# Fitting a minibinder to a DUF2493 domain-containing protein

The site on this DUF2493 domain-containing protein poses a problem of mixed chemistry. Hydrophobic side chains lie among charged residues and exposed backbone groups, so a binder has to cover oily surface without leaving buried polar groups unpartnered.

Target sequence: MRILITGSRFWSDRAAVETALRYVAAGLVPEAVTVVHGACPYGGADTIAGDIAARWGCAVDEHPADWDMFGKAAGPIRNQEMVDLGADVCLAFPETGSRGTWDCVRRAENAGIPVGVDYTAIPVPTNAVRLARDVATGNLVQIPWTPLQTNHT

Starting design, a 64-residue minibinder: MAESLGDEGLAPITREELLAWIRSQPEFDKVIIIPLPDQPGSVLVKIRLRNSDEIRFFVARLVR

Structure prediction before any mutation:
């Protein structure tokens, strides 16, 4: 499983990052997990996620931006590179003014990668199919998935 | 049948049944199972098809 991390260089809530990683990696051995991040030199979500992954024995795949080669375009180029290498889920930890975080989220969404922001929800893709057991027949059936979360108050 | 409605007449499956179903699909190349934090007990299944770049998604509720 490849878990793409994007987030604010000012992110300090280690517990939020750890909770998200635990939920997504539940039931996997550390050797089956790779945490992918942009190696932000100022710390934040990248550093927190990398430290947690290393402590758990997971692989860490770092993709620093090449500011010397690409200047102001380096961040977006690095974000697209990480997305193009493929990820199974993206976990985003944005703060006010985190334009690089939202750039990465947009690129992940365009590539069909499920994105969890602040790990409060992972949106199910609209083309998903529900797999369930038909009680009447006992057979597995495939039916269109419908967002059943109607927030009627 | 009058009971082909949403969740009515549908039951969760076991993790073993999900894995067996996955293994029975010859076109599935790579499969990732992602727990859904906003839907406890449910998982998102991401599948890459063997002979294409096509990605498919399934959602399943698992029995504890």
């Amino acid at each position: 499983m490849r878990i793409l991390i994007t987030g604010s260089r000012f992110w300090s809530d280690r517990a939020a990052v750890e909770t998200a990683l635990r939920y997504v990696a539940a039931g996997l051995v550390p050797e089956a997990v790779t945490v992918v991040h942009g190696a932000c030199p100022y710390g934040g979500a990248d550093t927190i996620a990398g430290d947690i992954a290393a402590r758990w024995g997971c692989a860490v795949d770092e993709h620093p931006a090449d500011w010397d080669m690409f200047g102001k375009a380096a961040g977006p180029i690095r974000n697209q590179e990480m997305v193009d290498l493929g990820a199974d889920v993206c976990l985003a930890f944005p703060e006010t003014g985190s334009r690089g975080t939202w750039d990465c989220v947009r690129r992940a969404e365009n590539a069909g990668i499920p994105v969890g922001v602040d790990y409060t929800a992972i949106p199910v893709p609209t083309n998903a199919v529900r797999l369930a057991r038909d009680v009447a027949t006992g057979n597995l059936v495939q039916i269109p998935w419908t967002p059943l979360q109607t927030n009627h108050t | 049948m009058a009971e082909s409605l949403g969740d009515e007449g549908l039951a969760p499956i076991t993790r073993e049944e999900l894995l067996a179903w996955i293994r029975s699909q010859p076109e599935f190349d790579k499969v990732i199972i992602i727990p859904l934090p906003d839907q406890p007990g449910s998982v998102l299944v991401k599948i890459r098809l063997r002979n294409s770049d096509e990605i498919r998604f399934f959602v399943a509720r698992l029995v504890r």

All structures and binding effects here are computed predictions, and nothing has been measured. Each mutant changes the binder and is compared with the template, the best design so far, which at first is the starting design.

## Ala11→Gly

The binder's Ala11, in a loop, makes a backbone hydrogen bond with target Arg133. What happens when Ala11→Gly removes its methyl group?

The mutant ranks about the same, and the template stays. Gly11 keeps the hydrogen bond, which suggests that this position contributes mainly through its backbone.

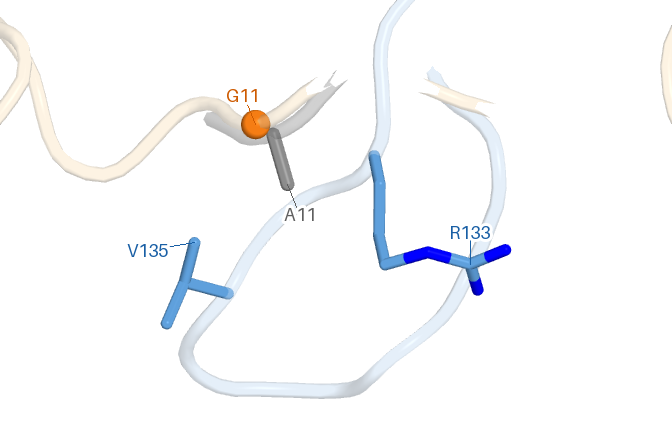
Ala11→Gly beside target Arg133 and Val135, with the old side chain gray, the new one orange and target residues blue. These views use one predicted model apiece and draw its polar contacts as dashes; only those that persist from model to model count as bonds in the text.

## Phe57→Lys

On the binder's third strand, Phe57 rests against target Pro114, Pro125 and Ala128, and its backbone pairs with Val129. How does Phe57→Lys fare?

It ranks worse and is dropped. No reliable bound structure emerges, but a likely reason is that a flexible, charged chain covers these nonpolar residues less well than a flat ring does.

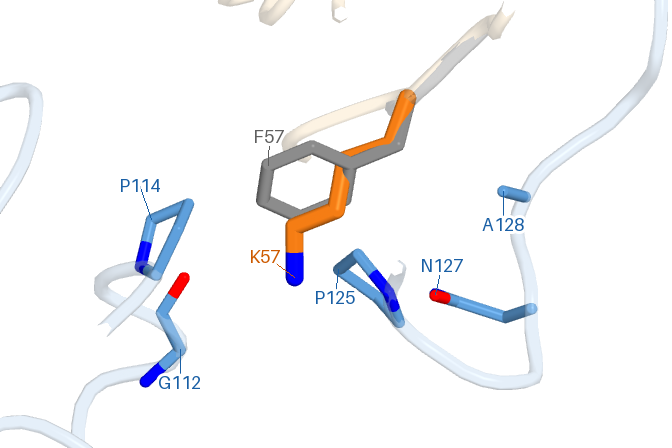
Phe57→Lys laid onto the template's pose, with target Gly112, Pro114, Pro125, Asn127 and Ala128.

## Lys46→Met

Lys46, on the binder's second strand, forms a salt bridge with target Asp88 and a hydrogen bond to the backbone of Ala87. What follows from Lys46→Met?

Binding is predicted to be weaker, so lysine stays. The mutant's placement is uncertain. Methionine has a similar reach but lacks the ammonium group, so it presumably forfeits both polar interactions.

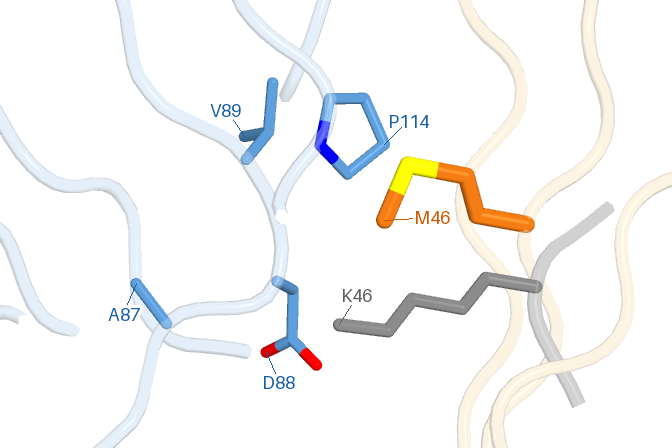
Lys46→Met with target Ala87, Asp88, Val89 and Pro114.

## Leu18→His

In the binder's first helix, Leu18 only grazes target Leu131. Does the polar ring introduced by Leu18→His make a difference?

The ranking hardly moves, and the template is kept. His18 brushes Leu131 just as lightly, so the position probably buries too little against the target for this change to count.

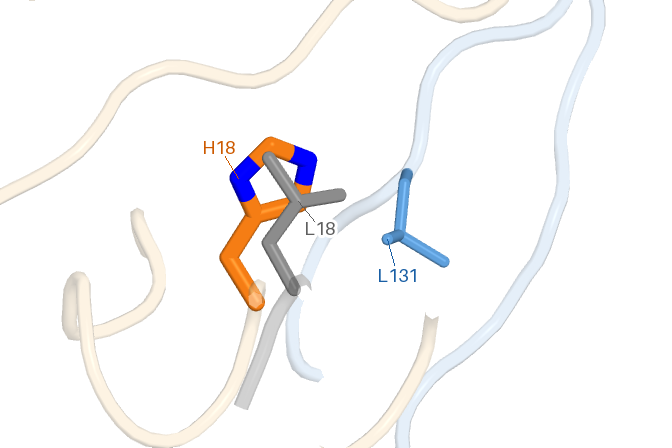
Leu18→His near target Leu131.

## Ile32→Thr

Ile32, on the binder's first strand, lies against target Met1 and Asp88. What does Ile32→Thr, which keeps the branching and adds a hydroxyl, do here?

This mutant ranks level with the template and is not adopted. Thr32 loses Met1 but still touches Asp88 and now hydrogen-bonds to it, while binder Pro37 picks up target Thr120. The gains may roughly repay the lost hydrophobic contact.

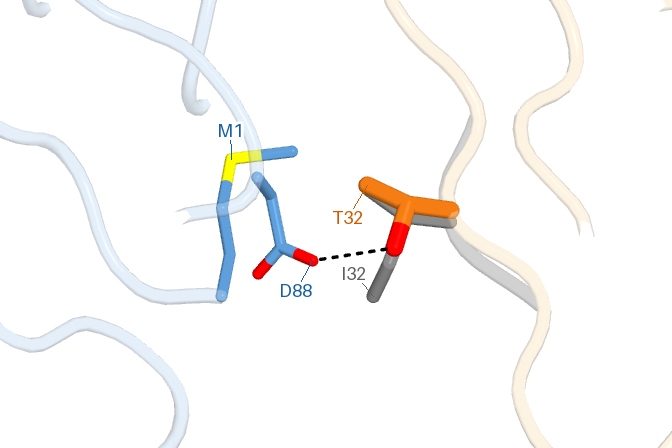
Ile32→Thr with target Met1 and Asp88.

## Leu36→Trp

The binder's loop residue Leu36 nestles against target Ile122 and Val124. How does this hydrophobic patch receive the extra bulk of Leu36→Trp?

The mutant is predicted to bind more weakly, and leucine remains. Its contacts cannot be assigned with confidence, though the large, rigid indole may not fit without displacing the loop.

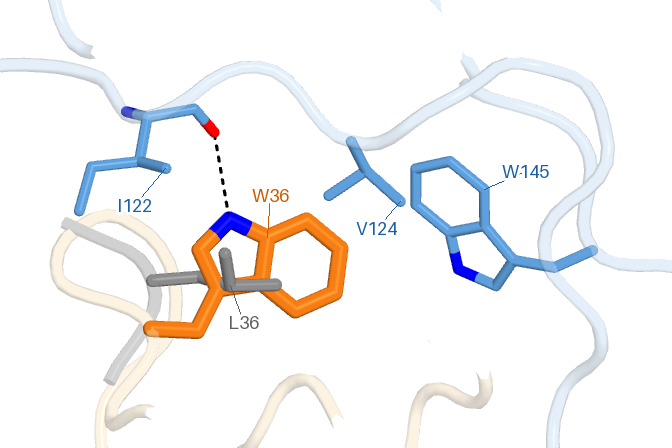
Leu36→Trp with target Ile122, Val124 and Trp145.

## Ile32→Asp

The template still has Ile32 against target Met1 and Asp88. What if Ile32→Asp puts a carboxylate there?

The design ranks worse and is set aside. It has no dependable pose, but repulsion from Asp88 is a reasonable inference. Since neutral threonine is tolerated, charge is a likelier cause than polarity alone.

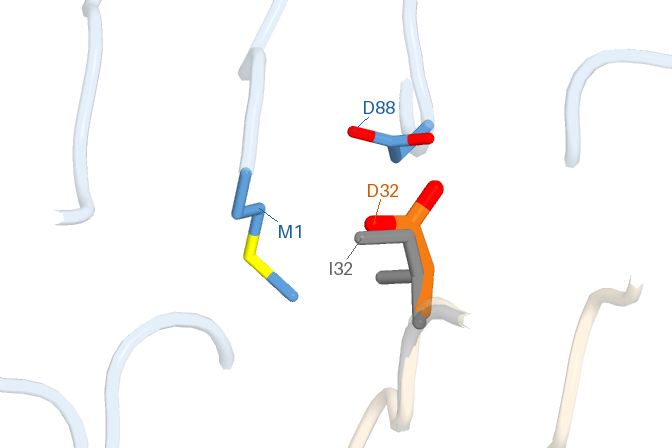
Ile32→Asp laid onto the template's pose, beside target Met1 and Asp88.

## Gln39→Phe

From a binder loop, Gln39 makes only glancing contact with target Val124 and Trp145. What comes of offering them an aromatic ring through Gln39→Phe?

Predicted binding weakens, so glutamine is retained. The model cannot place the mutant reliably, and the faint original contacts do not explain the loss.

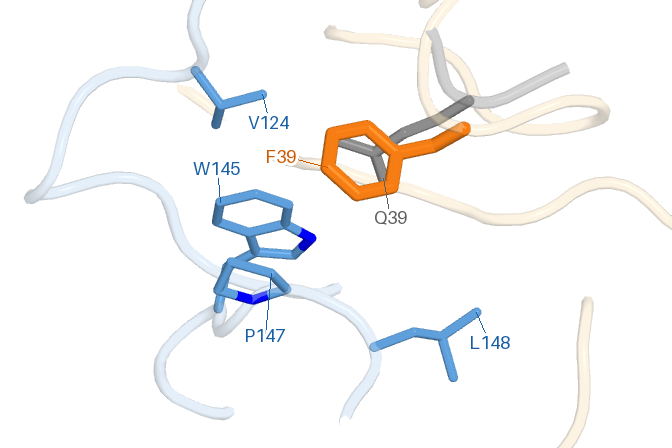
Gln39→Phe with target Val124, Trp145, Pro147 and Leu148.

## Val59→Lys

Val59, on the binder's third strand, touches target Val124 and Trp145 while its backbone hydrogen-bonds to Val129 and Leu131. Where does Val59→Lys rank?

It ranks worse than the template and is discarded. No trustworthy complex results. Burying a charge among these nonpolar side chains is probably costly and may also disturb the backbone pairing.

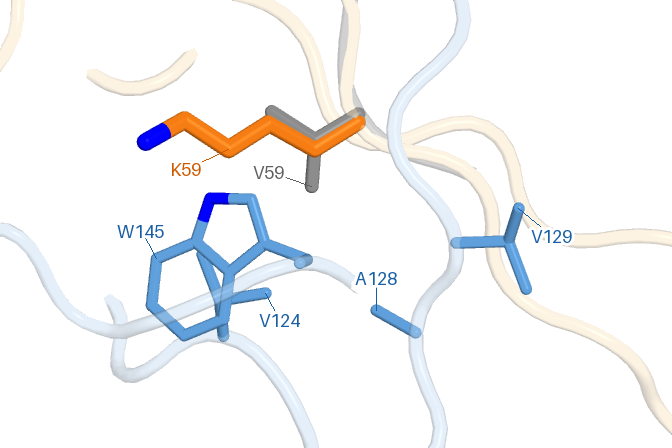
Val59→Lys laid onto the template's pose, with target Val124, Ala128, Val129 and Trp145.

## Pro37→Ala

The binder's Pro37 sits in a loop against target Tyr119, Ala121 and Ile122. What is the effect of giving up its ring in Pro37→Ala?

Weaker binding is predicted, and proline stays. The new contacts are uncertain. Alanine offers less surface and restrains the backbone less, and either difference could loosen the loop's fit.

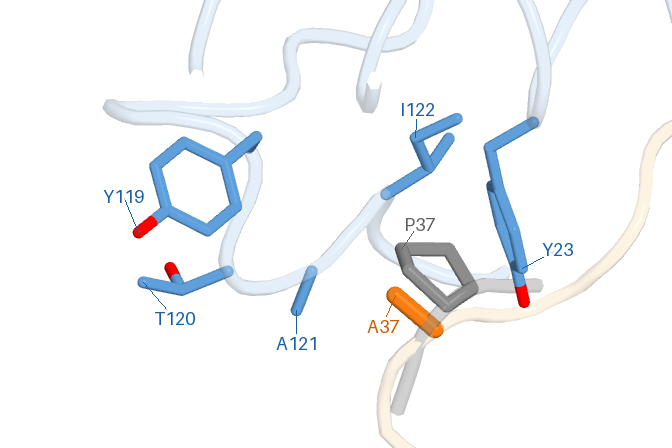
Pro37→Ala with target Tyr23, Tyr119, Thr120, Ala121 and Ile122.

## Leu36→Ile

Leu36→Ile keeps the size and hydrophobicity of the binder loop residue that meets target Ile122 and Val124. Does moving the branch point matter?

The mutant ranks worse and is not kept. It too lacks a convincing pose. With both tryptophan and isoleucine disfavored, this spot seems to depend on leucine's particular shape.

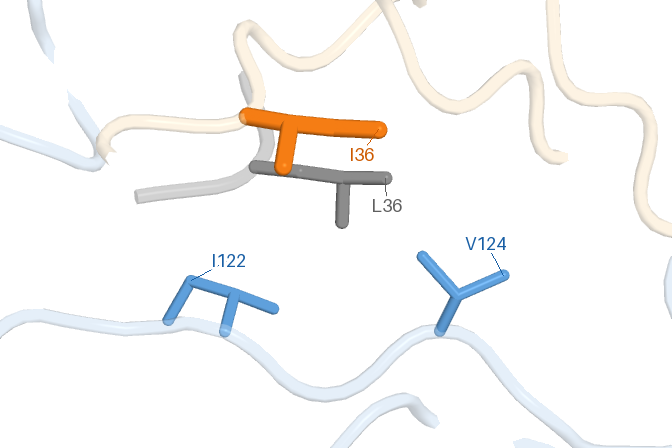
Leu36→Ile with target Ile122 and Val124.

## Ile34→Glu

Ile34, on the binder's first strand, lightly brushes target Met1, Asp88, Val89, Pro114 and Ile122. How does the design respond to Ile34→Glu?

It is predicted to bind more weakly, leaving the template in place. The bound arrangement is unresolved, but glutamate would bring a charge into mostly nonpolar surroundings near acidic Asp88. Even a light contact may therefore restrict which chemistry fits.

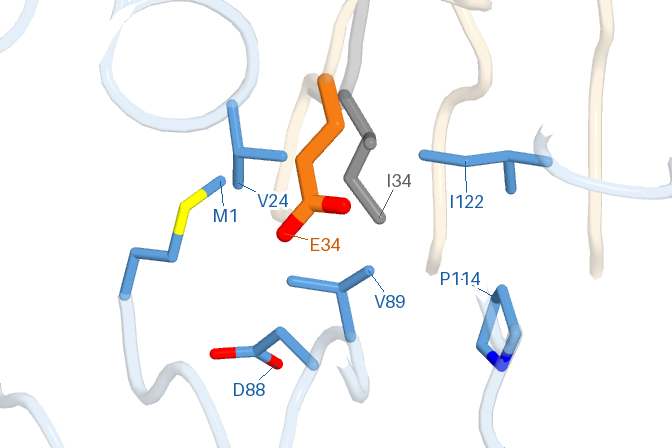
Ile34→Glu laid onto the template's pose, with target Met1, Val24, Asp88, Val89, Pro114 and Ile122.

## Arg15→Phe

Arg15, in the binder's first helix, has no consistent contact with the target. What does Arg15→Phe bring about?

The mutant ranks far better and becomes the template. Phe15 settles against target Val24 and Val89, and the binder shifts its pose. Binder Glu16 now reaches target Met1, and binder Leu19 meets both Met1 and Asp88. In exchange, binder Ile32 leaves Asp88, while binder Leu36 and Pro37 leave target Ile122. The ring probably anchors the helix by covering the valines, although the rearranged contacts may carry part of the benefit.

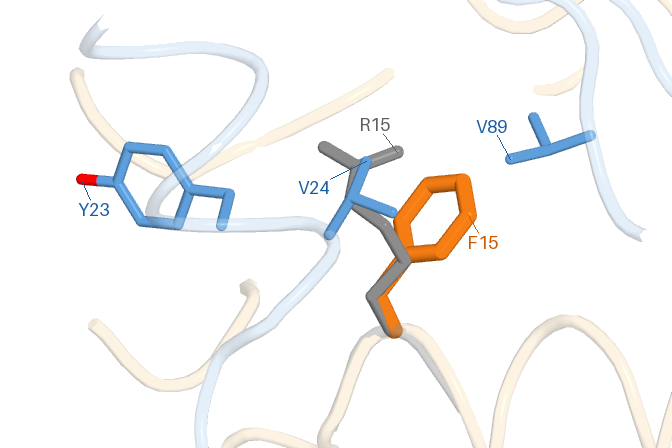
Arg15→Phe with the old binder laid onto the new pose, beside target Tyr23, Val24 and Val89.

## Glu17→Gln

In the new template's first helix, Glu17 forms a salt bridge with target Arg133. What happens when Glu17→Gln removes the charge?

The ranking is essentially unchanged, so glutamate stays. Gln17 gives up the bridge and leans on target Leu140, while binder Glu16 loses target Met1 and binder Leu19 loses target Val89. The bridge may be worth little, or the new contact may offset the losses.

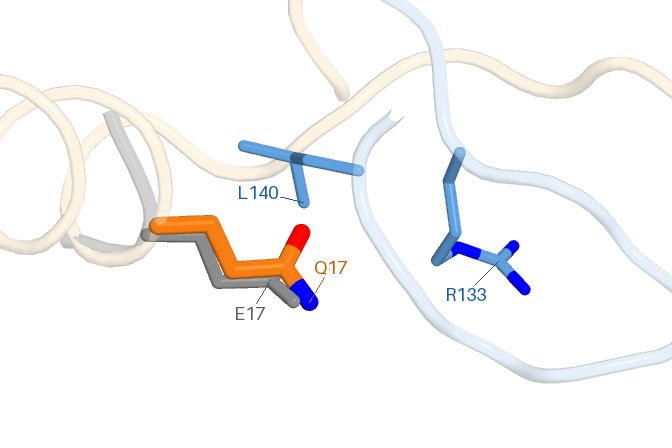
Glu17→Gln with target Arg133 and Leu140.

## Phe15→Lys

The binder's helical Phe15 covers target Val24 and Val89. How does Phe15→Lys, with its long chain and charged tip, compare?

It ranks far worse, and phenylalanine is kept. Lys15 finds no lasting partner, and the pose shifts. Binder Glu16 and Leu19 lose target Met1, and Leu19 also leaves target Asp88. Instead, binder Lys30 forms a salt bridge with Asp88, binder Ile32 returns to that residue, and binder Pro35 meets target Tyr23. Both arginine and lysine trail phenylalanine, which supports the idea of a hydrophobic anchor.

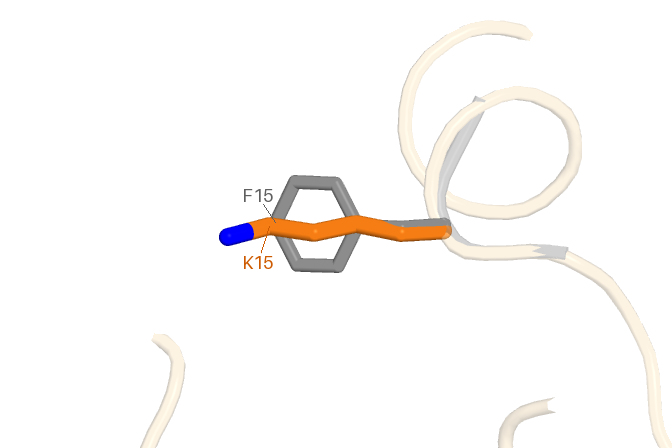
Phe15→Lys with the old binder laid onto the new pose and no target residue near enough to draw.

## Phe57→His

Phe57, on the binder's third strand, now lies against target Pro125 and Ala128, still pairing its backbone with Val129. What results when Phe57→His supplies a different aromatic ring?

The mutant is predicted to bind far more weakly and is dropped. Its position on the target is unclear. Taken with the lysine result, this suggests that the patch favors a broad nonpolar face, which the smaller, more polar imidazole lacks.

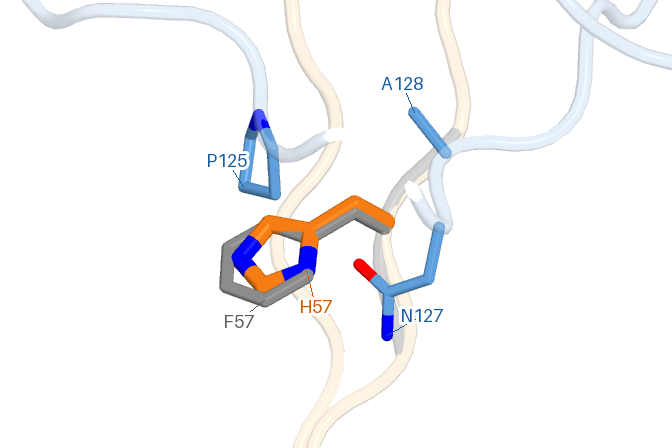
Phe57→His laid onto the template's pose, with target Pro125, Asn127 and Ala128.

## Trp21→Phe

Trp21, in the binder's first helix, presses against target Leu131 and Leu140. What does the smaller ring of Trp21→Phe do?

Tighter binding is predicted, and this mutant becomes the template. Phe21 keeps both leucines and adds target Gln142. Binder Phe58 gains target Leu131 as binder Ile13 loses it, binder Gln39 reaches target Leu148, and binder Leu19 leaves target Val89. The compact ring plausibly lets the neighboring side chains fit together more closely.

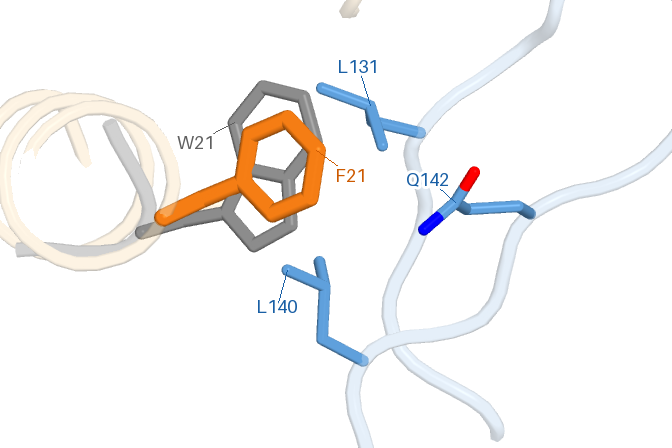
Trp21→Phe with target Leu131, Leu140 and Gln142.

## Pro12→Glu

The binder's loop residue Pro12 just skims target Arg133. How does Pro12→Glu fare near this positive charge?

It ranks on a par with the template and is not carried forward. Glu12 also only skims Arg133, forming no salt bridge. Binder Ala11 gains packing against that arginine, and binder Gln39 loses target Leu148. The opposite charges are probably too loosely associated to help.

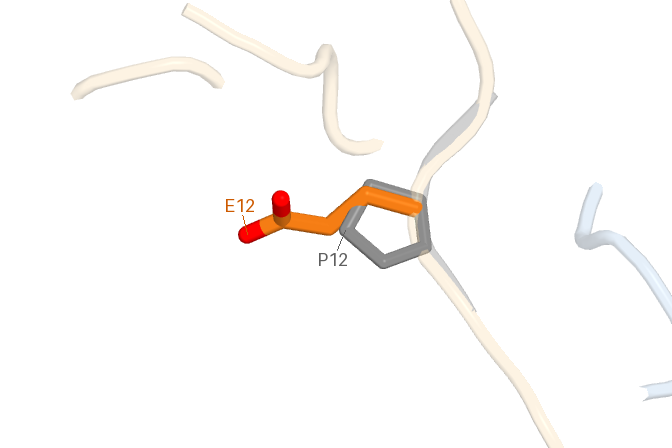
Pro12→Glu, with no target residue close enough to be shown.

## What this target wants from a binder

The best design overall carries Arg15→Phe + Trp21→Phe and ranks far better than the start. Its predicted interface is a confident one.

Final sequence: MAESLGDEGLAPITFEELLAFIRSQPEFDKVIIIPLPDQPGSVLVKIRLRNSDEIRFFVARLVR

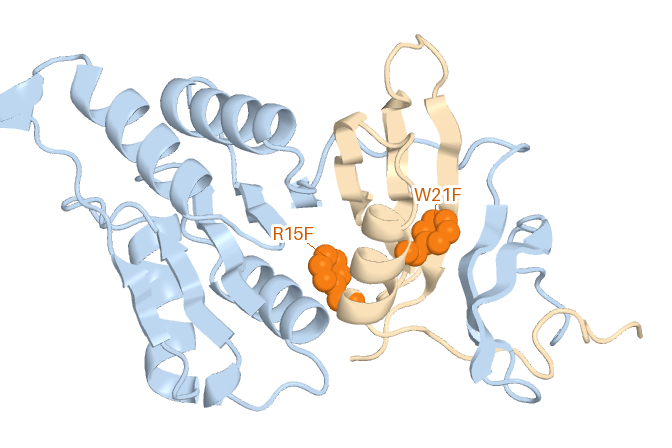
The whole final complex, with the target pale blue, the binder pale orange and the side chains from Arg15→Phe + Trp21→Phe as orange spheres.

The predictions favor well-fitted hydrophobic side chains supported by backbone pairing. In the binder's first helix, they favor phenylalanine at position 15, over target Val24 and Val89, and at position 21, against target Leu131, Leu140 and Gln142. On the third strand, they favor nonpolar Phe57 against target Pro125 and Ala128, and Val59 against target Val124 and Trp145. Leucine is the preferred shape at binder position 36.

Backbone hydrogen bonds tie the third strand to target Val129 and Leu131, the first strand to target Val115 and Val117, and the early loop to target Arg133 and Val135. Binder Pro37 and Lys46 are favored in the starting pose, although neither makes a steady contact in the final one. Binder positions 11, 12, 17 and 18 tolerate the changes tried.

The predictions disfavor positive charge at binder positions 15, 57 and 59, histidine at 57, and, as tested on the starting design, acids at 32 and 34 and aromatic bulk at 36 and 39. Overall, they favor covering the target's nonpolar patches with side chains of matching size and shape while keeping charges off those patches.